A nanobody against a DUF739 domain-containing protein

The surface this nanobody covers lies in the C-terminal part of its target, a DUF739 domain-containing protein, where helices and neighboring loops present a mixture of aromatic and polar side chains. Structures and changes in binding are all computed here, and none is measured.

Target: MDYDLLKVKMKKNKVTYETMAKLLGLTLNGFANKINRTNSSGFYVDEANLIRQKLNLSQEEAFTIFFNN

Starting nanobody: QVQLQESGGGLVQAGGSLRLSCAASGSTSSIDLMGWYRQAPGKEREFVAGILSPDLIYYADSVKGRFTISRDNDTVYLQMNSLKPEDTAVYYCAAYEFGPGGKIDIKKYWGQGTQVTVSS

Computed backbone of the complex, before any changes:
């Protein structure tokens, strides 16, 4: 399971992994592990809310990305 | 173990309203998010609305402005206004259990479903 739609939204908004990692208080590698679900890693609800705000995701998009994948 | 029981479905004319309820029982202290899905004949189950807290509510684009989700402890409600024939479906209650610290690693529970039929 991965966050393919999140990657698409980041690319469209020109938000890099580095920029998002800084927003979430993560290392670049830490963010990459979460978005790729490496070692069963993933986002927390608080992190998902920051990502939603940064990318201006709709409610349906945010739900699809984080809760319905 | 969490069990979900929906109620409030039925037949209604287009433009009408229905209110769905879903009561959770069992180990309900573990429930983080509650919501509604629907499945029309021949279609995949699709998201309708979800609620984590009064400040964290999610709607599908197709129902936003017409449906209102709310929650009182372990009971979730869906107020459905301005109903259309395309809203006809079996509506399923869902409950979500997150991992420690709010990690989005979700265990889902499903209700048995309640039929909503909107006639033109």

Residues are numbered sequentially along each chain, without an antibody numbering scheme. Every mutation is in the binder, and each step modifies the template, meaning the best design so far.

Step 1. Is lysine 108 to glycine something I'd regret ordering, going by predicted binding? Result: No, it improves, and this variant becomes the template. In CDR3, Lys108 grazes target Phe67 and Asn68, whereas glycine grazes Asn69. Binder Tyr96 also shifts from target Phe63 to Asn69. Losing the long side chain may let the loop settle beside the target's C-terminus.

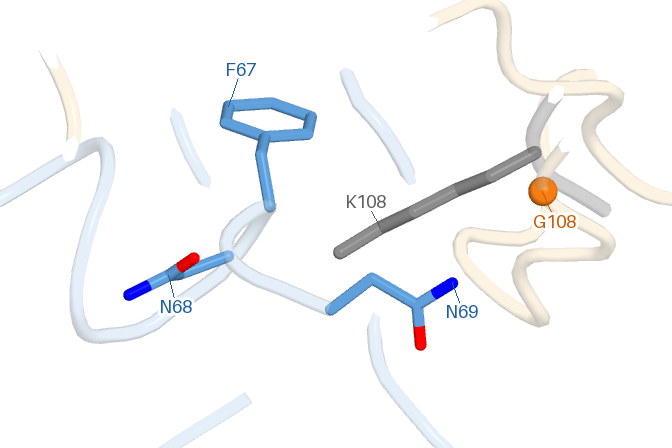
Lysine 108 to glycine near target Phe67, Asn68 and Asn69, with the old side chain gray, the new one orange and target residues blue. Throughout, dashed lines are the polar contacts of just the one model drawn; the discussion ignores those that don't recur across predictions.

Step 2. Are leucine 56 to asparagine, phenylalanine 98 to leucine and aspartate 105 to glutamine together expected to enhance or reduce affinity? Result: They are expected to reduce it. In CDR3, Phe98 rests against target Val45 and Phe67, which the smaller leucine only skims. Asn56 in CDR2 loses a faint contact with Val45, and position 105 still brushes target Met1. Thinner hydrophobic packing is a plausible cause, though no mutation is isolated.

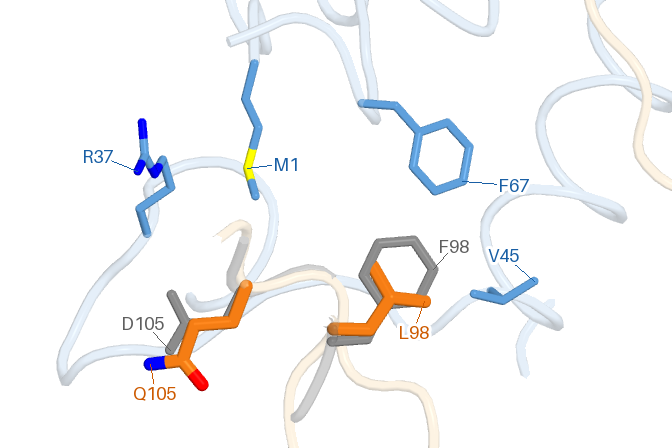
Phenylalanine 98 to leucine and aspartate 105 to glutamine, with target Met1, Arg37, Val45 and Phe67.

Step 3. With leucine 56 to asparagine, isoleucine 106 to proline and lysine 107 to isoleucine, is the predicted binding tighter or looser than the template's? Result: Looser. Pro106 in CDR3 keeps isoleucine's contacts with target Met1 and Asn69 and adds a backbone hydrogen bond to Asn69, but gives up Phe67. Position 56 stays peripheral, and neither residue at 107 engages steadily. The lost aromatic contact may contribute.

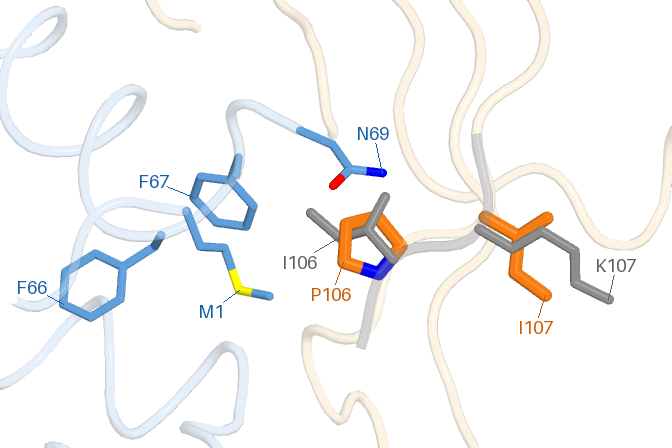
Isoleucine 106 to proline and lysine 107 to isoleucine, with target Met1, Phe66, Phe67 and Asn69.

Step 4. Is the nanobody predicted to be a worse binder after lysine 103 to proline? Result: Yes, far worse. In CDR3, Lys103 hydrogen-bonds to the backbone of target Ser40 and lies along Ser41 and Tyr44. The variant cannot be placed reliably on the target. Proline cannot donate that bond and may also distort the loop.

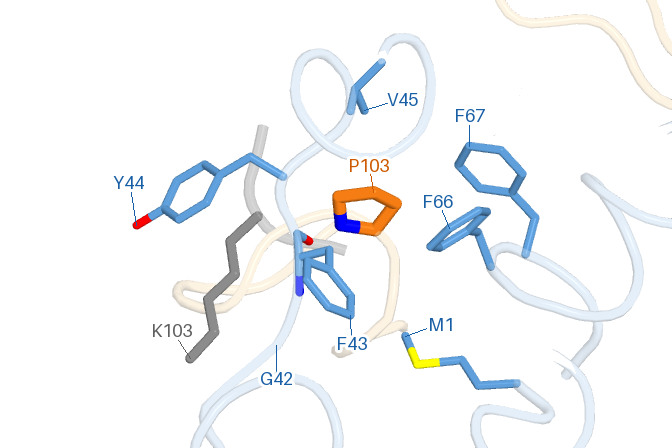
Lysine 103 to proline, overlaid on the earlier pose, with target Met1, Gly42 to Val45, Phe66 and Phe67.

Step 5. A basic question: what do tyrosine 96 to glycine, isoleucine 106 to proline and lysine 107 to isoleucine do to predicted affinity? Result: They raise it greatly, giving a new template. In CDR3, Gly96 gives up tyrosine's contact with target Asn69, while the backbone of previously unengaged position 107 now bonds to that residue. Pro106 only brushes Met1 and Asn69, and binder Leu52 gains contact with target Phe67. The same mutations at 106 and 107 appear in step 3, so context matters. Removing the tyrosine may make room for the loop, but step 3 also changes position 56, so the credit stays shared.

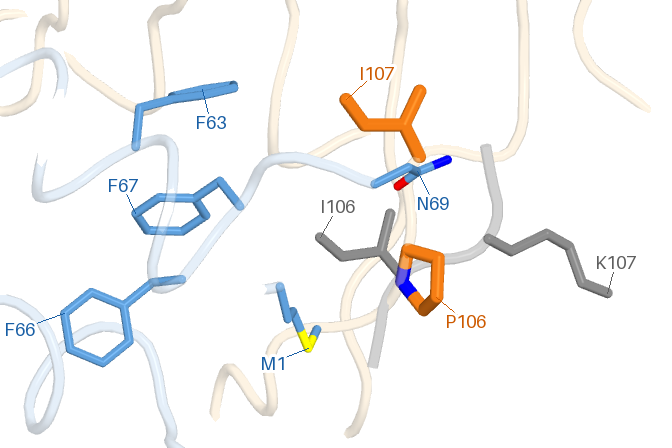
Isoleucine 106 to proline and lysine 107 to isoleucine, with target Met1, Phe63, Phe66, Phe67 and Asn69.

Step 6. Would I regret ordering proline 106 to glutamine, on predicted binding? Result: Probably, as it gets far worse. Pro106 makes only glancing contact with target Met1 and Asn69, yet the glutamine variant has no dependable binding position. Proline's ring may hold this version of CDR3 in shape.

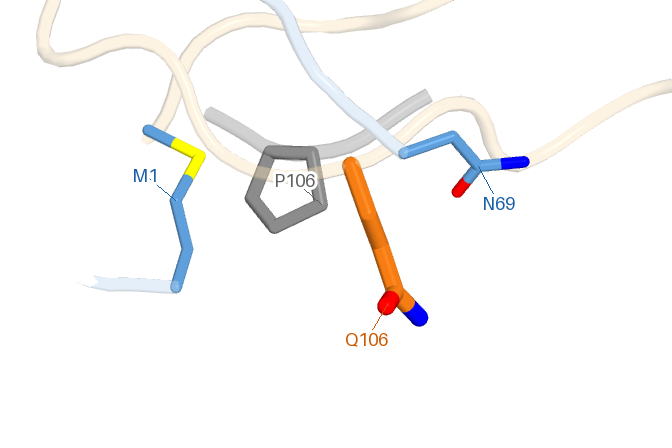
Proline 106 to glutamine, with target Met1 and Asn69.

Step 7. Should tyrosine 58 to phenylalanine, lysine 103 to tryptophan and isoleucine 104 to tyrosine be expected to enhance or reduce affinity? Result: To reduce it sharply, leaving the complex uncertain. Tyr58 in CDR2 covers target Gln59, Ala62, Phe63 and Phe67. In CDR3, Lys103 bonds to Ser40, and Ile104 nestles among Met1, Phe43, Tyr44, Val45, Phe66 and Phe67. The larger rings may crowd the site, but their effect cannot be separated from the loss of the hydroxyl at 58.

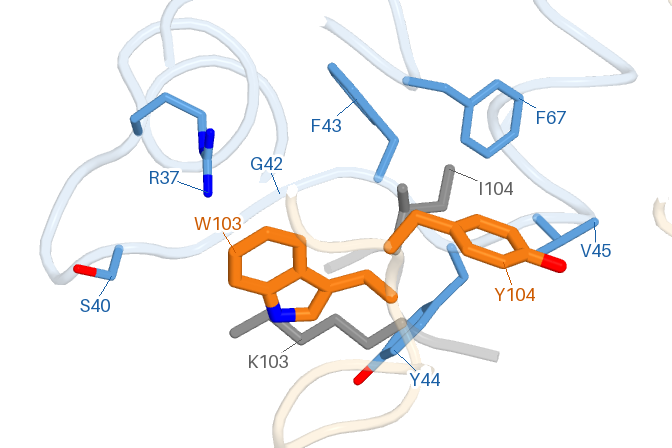
Isoleucine 104 to tyrosine and lysine 103 to tryptophan, with target Arg37, Ser40, Gly42 to Val45 and Phe67.

Step 8. Does the variant with leucine 52 to valine, phenylalanine 98 to leucine and glycine 101 to leucine bind more tightly or more loosely in the model? Result: Much more loosely, with no trustworthy placement. Leu52 in CDR2 and Phe98 both press against target Val45 and Phe67, and shrinking them could leave a gap. Gly101 in CDR3 only skims target Tyr44, but a side chain there could strain the turn.

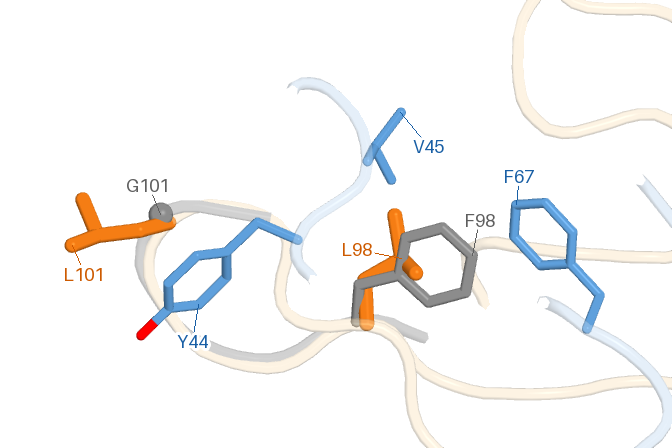
Phenylalanine 98 to leucine and glycine 101 to leucine, with target Tyr44, Val45 and Phe67.

Step 9. Is computed binding worse after leucine 52 to isoleucine, tyrosine 58 to arginine and isoleucine 104 to leucine? Result: Yes, much worse, and the new contacts cannot be assigned. All three original residues meet target Phe67. Arginine brings charge to a largely hydrophobic patch, while the other swaps keep size but move a branch point. Any of them could spoil the fit.

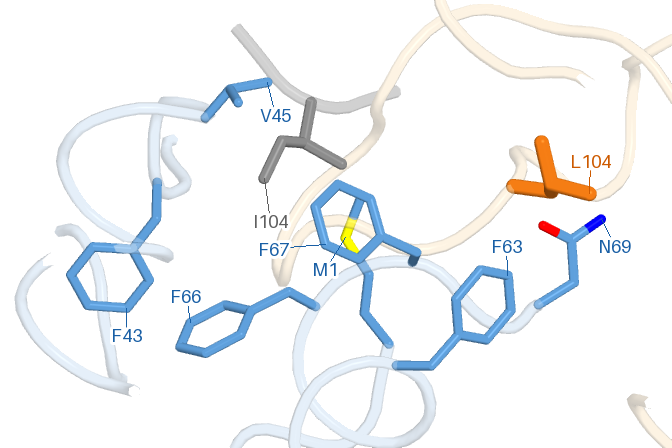
Isoleucine 104 to leucine, overlaid on the earlier pose, with target Met1, Phe43, Val45, Phe63, Phe66, Phe67 and Asn69.

Step 10. Pardon the simple question, but what does proline 100 to leucine do to predicted affinity? Result: It lowers it steeply, and no convincing complex emerges. Pro100 in CDR3 just grazes target Tyr44, so direct contact explains little. It probably sets the turn leading into binder residues 102 to 104.

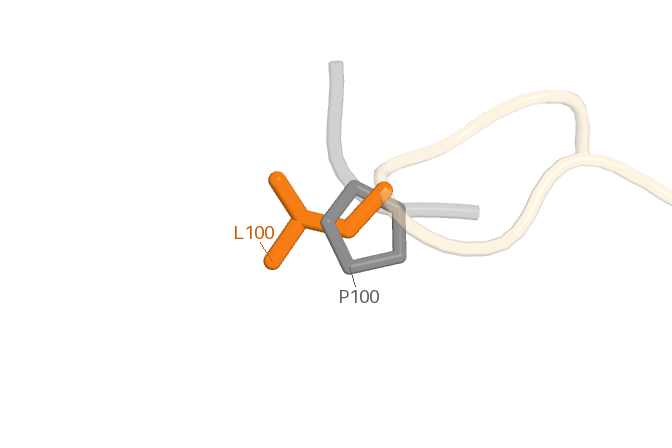
Proline 100 to leucine, overlaid on the earlier pose, with no target residue near enough to draw.

Step 11. Judging by predicted binding, is isoleucine 57 to lysine an order I'd regret? Result: Probably, since it becomes far worse. The backbone of Ile57 in CDR2 hydrogen-bonds to target Gln59, which Lys57 merely brushes. Binder Leu52 also loses its hold on target Val45, and binder Tyr58 on Ala62. The branched isoleucine may keep this strand aligned.

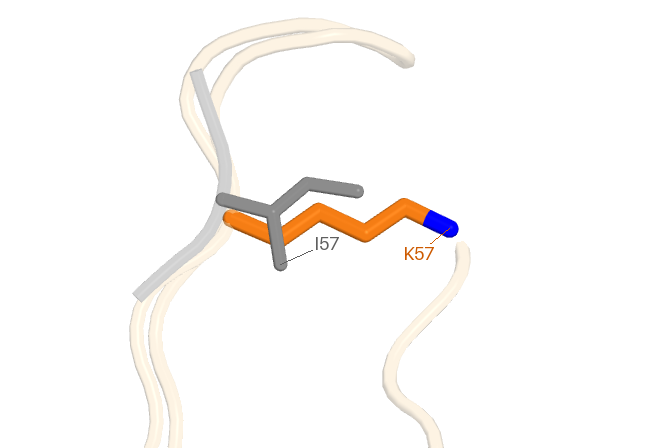
Isoleucine 57 to lysine, with no target residue near enough to draw.

Step 12. Is the combination of tyrosine 58 to isoleucine, phenylalanine 98 to methionine and glycine 101 to valine expected to enhance or reduce affinity? Result: It is expected to reduce it greatly, with the binder's position unresolved. Two rings that meet target Phe67 disappear, and the turn beside target Tyr44 gains a branched side chain. Hydrophobic character alone may not replace their shape, though the effects are entangled.

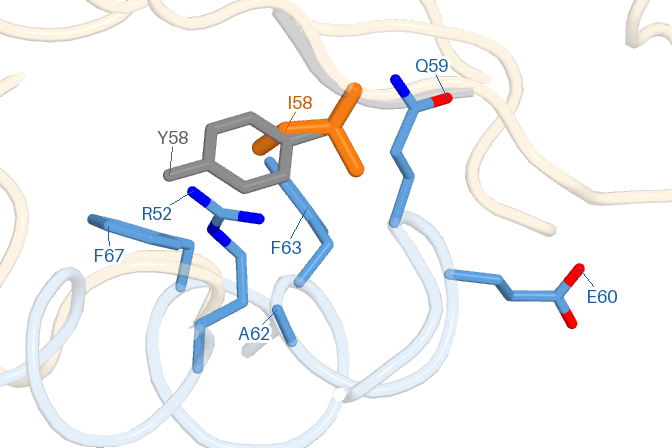
Tyrosine 58 to isoleucine, overlaid on the earlier pose, with target Arg52, Gln59, Glu60, Ala62, Phe63 and Phe67.

Step 13. Relative to the template, is isoleucine 107 to methionine predicted to bind more tightly or more loosely? Result: Far more loosely. The backbone bond to target Asn69 gives way to faint contacts with Phe63, Phe67 and Asn69, and binder Tyr58 slips off target Ala62. As at 57, isoleucine may position the backbone better than a flexible chain does.

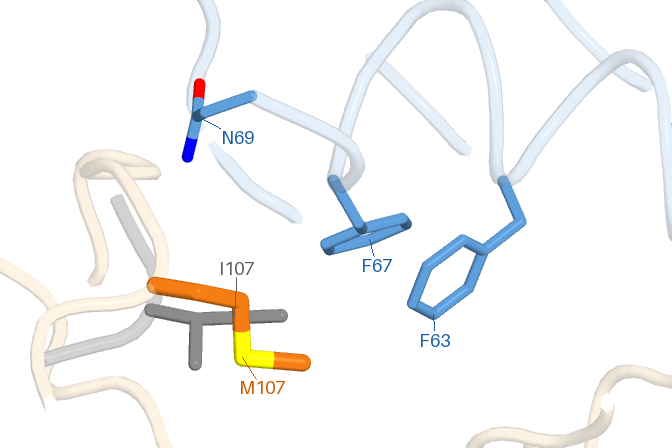
Isoleucine 107 to methionine, with target Phe63, Phe67 and Asn69.

Step 14. Is this a worse binder in the model after glycine 50 to serine, tyrosine 59 to histidine and aspartate 105 to threonine? Result: No, it binds about the same, and the template is kept. In CDR2, Ser50 sits more firmly on target Phe63 than glycine does, and His59 keeps the backbone bond to target Gln59 while adding a side-chain one. Position 105 still skims target Met1. Binder Tyr37 gains contact with Phe63 as binder Leu33 loses it, so gains and losses may cancel.

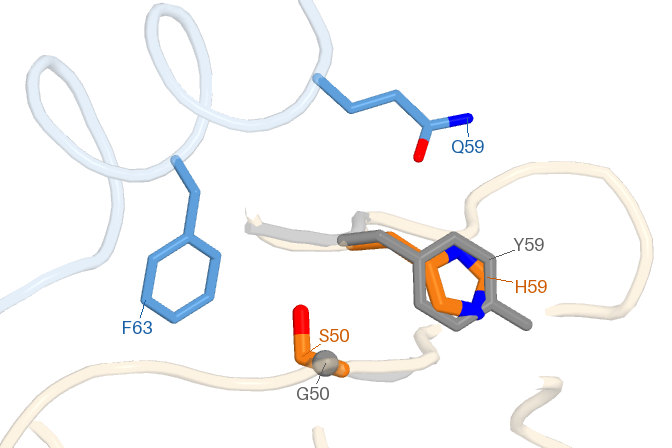
Tyrosine 59 to histidine and glycine 50 to serine, with target Gln59 and Phe63.

Step 15. Put simply, what do leucine 56 to methionine, phenylalanine 98 to aspartate and glycine 102 to leucine do to predicted affinity? Result: They cut it drastically, and the docking becomes unreliable. Leu56 is peripheral, but aspartate puts a charge where Phe98 meets target Val45 and Phe67. Gly102 in CDR3 pairs backbone to backbone with Val45, which added bulk could obstruct. Either is a plausible cause.

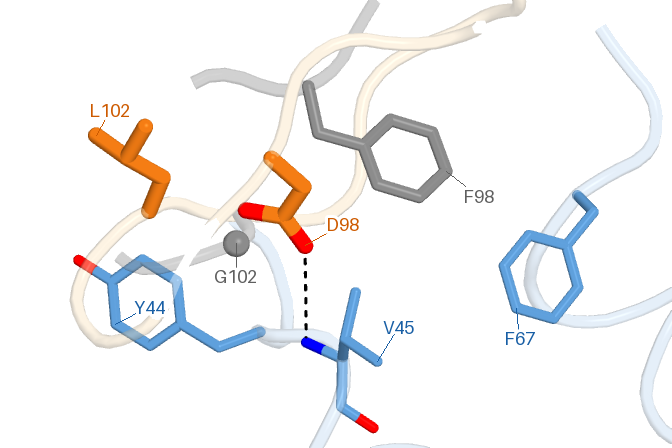
Glycine 102 to leucine and phenylalanine 98 to aspartate, with target Tyr44, Val45 and Phe67.

Step 16. Might I regret ordering proline 54 to glycine, proline 106 to threonine and isoleucine 107 to lysine, as far as predicted binding goes? Result: Probably, because it gets far worse and no clear binding mode remains. Pro54 in CDR2 has no steady target contact, while 106 and 107 lie by target Asn69. Steps 6 and 13 suggest that the CDR3 pair could account for the loss, though neither tests these replacements.

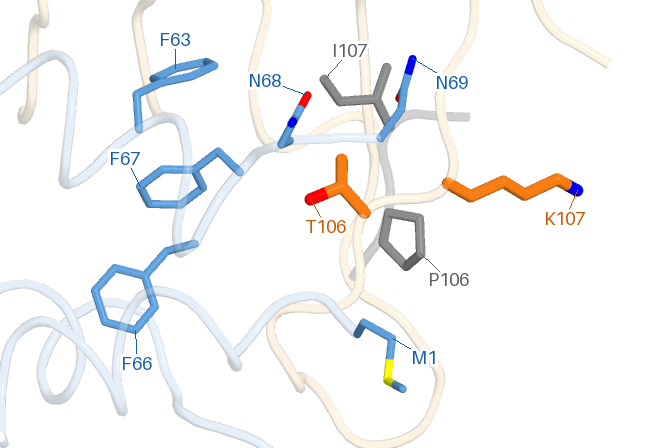
Proline 106 to threonine and isoleucine 107 to lysine, with target Met1, Phe63 and Phe66 to Asn69.

Step 17. Is isoleucine 104 to methionine expected to be affinity-enhancing or affinity-reducing? Result: Strongly reducing, with no credible placement. Ile104 fills the target's hydrophobic pocket around Phe43, Val45, Phe66 and Phe67 and pairs with the Phe43 backbone. Methionine is also hydrophobic, so the pocket probably favors isoleucine's particular shape, consistent with steps 7 and 9.

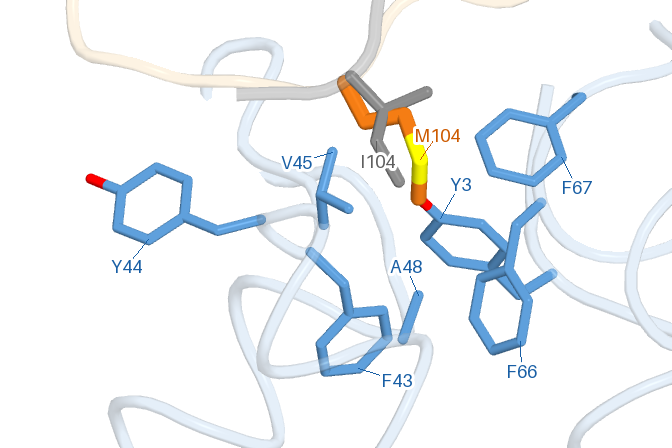
Isoleucine 104 to methionine, with target Tyr3, Phe43 to Val45, Ala48, Phe66 and Phe67.

Step 18. Do glycine 50 to tyrosine, leucine 52 to tyrosine and proline 106 to glutamine make a tighter or a looser predicted binder? Result: A much looser one, whose orientation is uncertain. The tyrosines could crowd target Phe63, which Gly50 brushes, and Val45 and Phe67, where Leu52 rests. However, Gln106 alone causes a large loss in step 6, so little can be concluded about them.

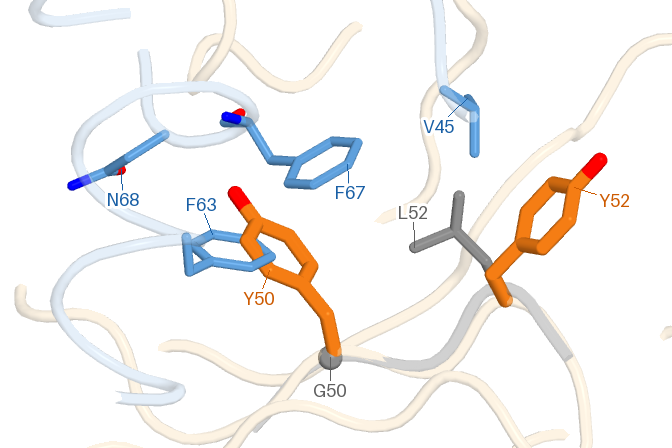
Leucine 52 to tyrosine and glycine 50 to tyrosine, overlaid on the earlier pose, with target Val45, Phe63, Phe67 and Asn68.

The best design is the template from step 5, carrying tyrosine 96 to glycine, isoleucine 106 to proline, lysine 107 to isoleucine and lysine 108 to glycine. It is predicted to bind far better than the start, with a confidently modelled interface.

Final nanobody: QVQLQESGGGLVQAGGSLRLSCAASGSTSSIDLMGWYRQAPGKEREFVAGILSPDLIYYADSVKGRFTISRDNDTVYLQMNSLKPEDTAVYYCAAGEFGPGGKIDPIGYWGQGTQVTVSS

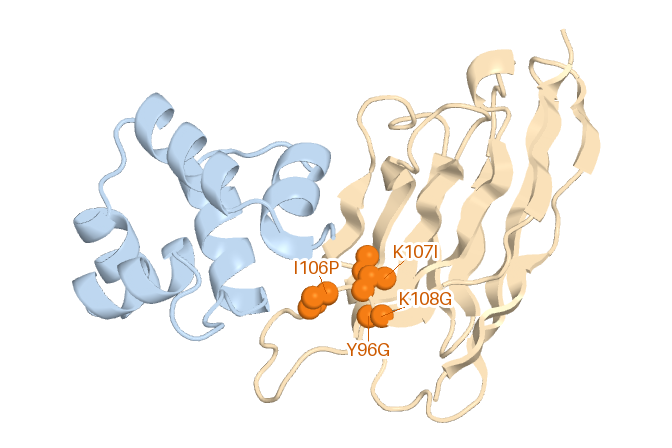
The final complex, with the target pale blue, the binder pale orange and side chains that differ from the start as orange spheres.

The predictions favor closely fitted hydrophobic cover over target Val45, Phe63 and Phe67, supplied by binder Leu33, Phe47 and Leu52 and the rings of Tyr58 and Phe98, with isoleucine at 104 filling the adjoining pocket. Around this core, binder Gly102 and Ile104 pair with the backbone of target Val45 and Phe43, Lys103 reaches target Ser40, and binder Tyr37 bonds to target Asn68. Isoleucines at 57 and 107 appear to support backbone bonds to target Gln59 and Asn69.

The predictions also favor prolines at binder positions 100 and 106 and glycine at 108, with glycine at 96 as part of a combination. Positions 50, 59 and 105 tolerate the modest polar changes tried together. Best avoided are proline at 103, long flexible replacements for the isoleucines at 57, 104 and 107 and, on the weaker evidence of combined mutations, charge or altered size in the core and bulk at 101 or 102.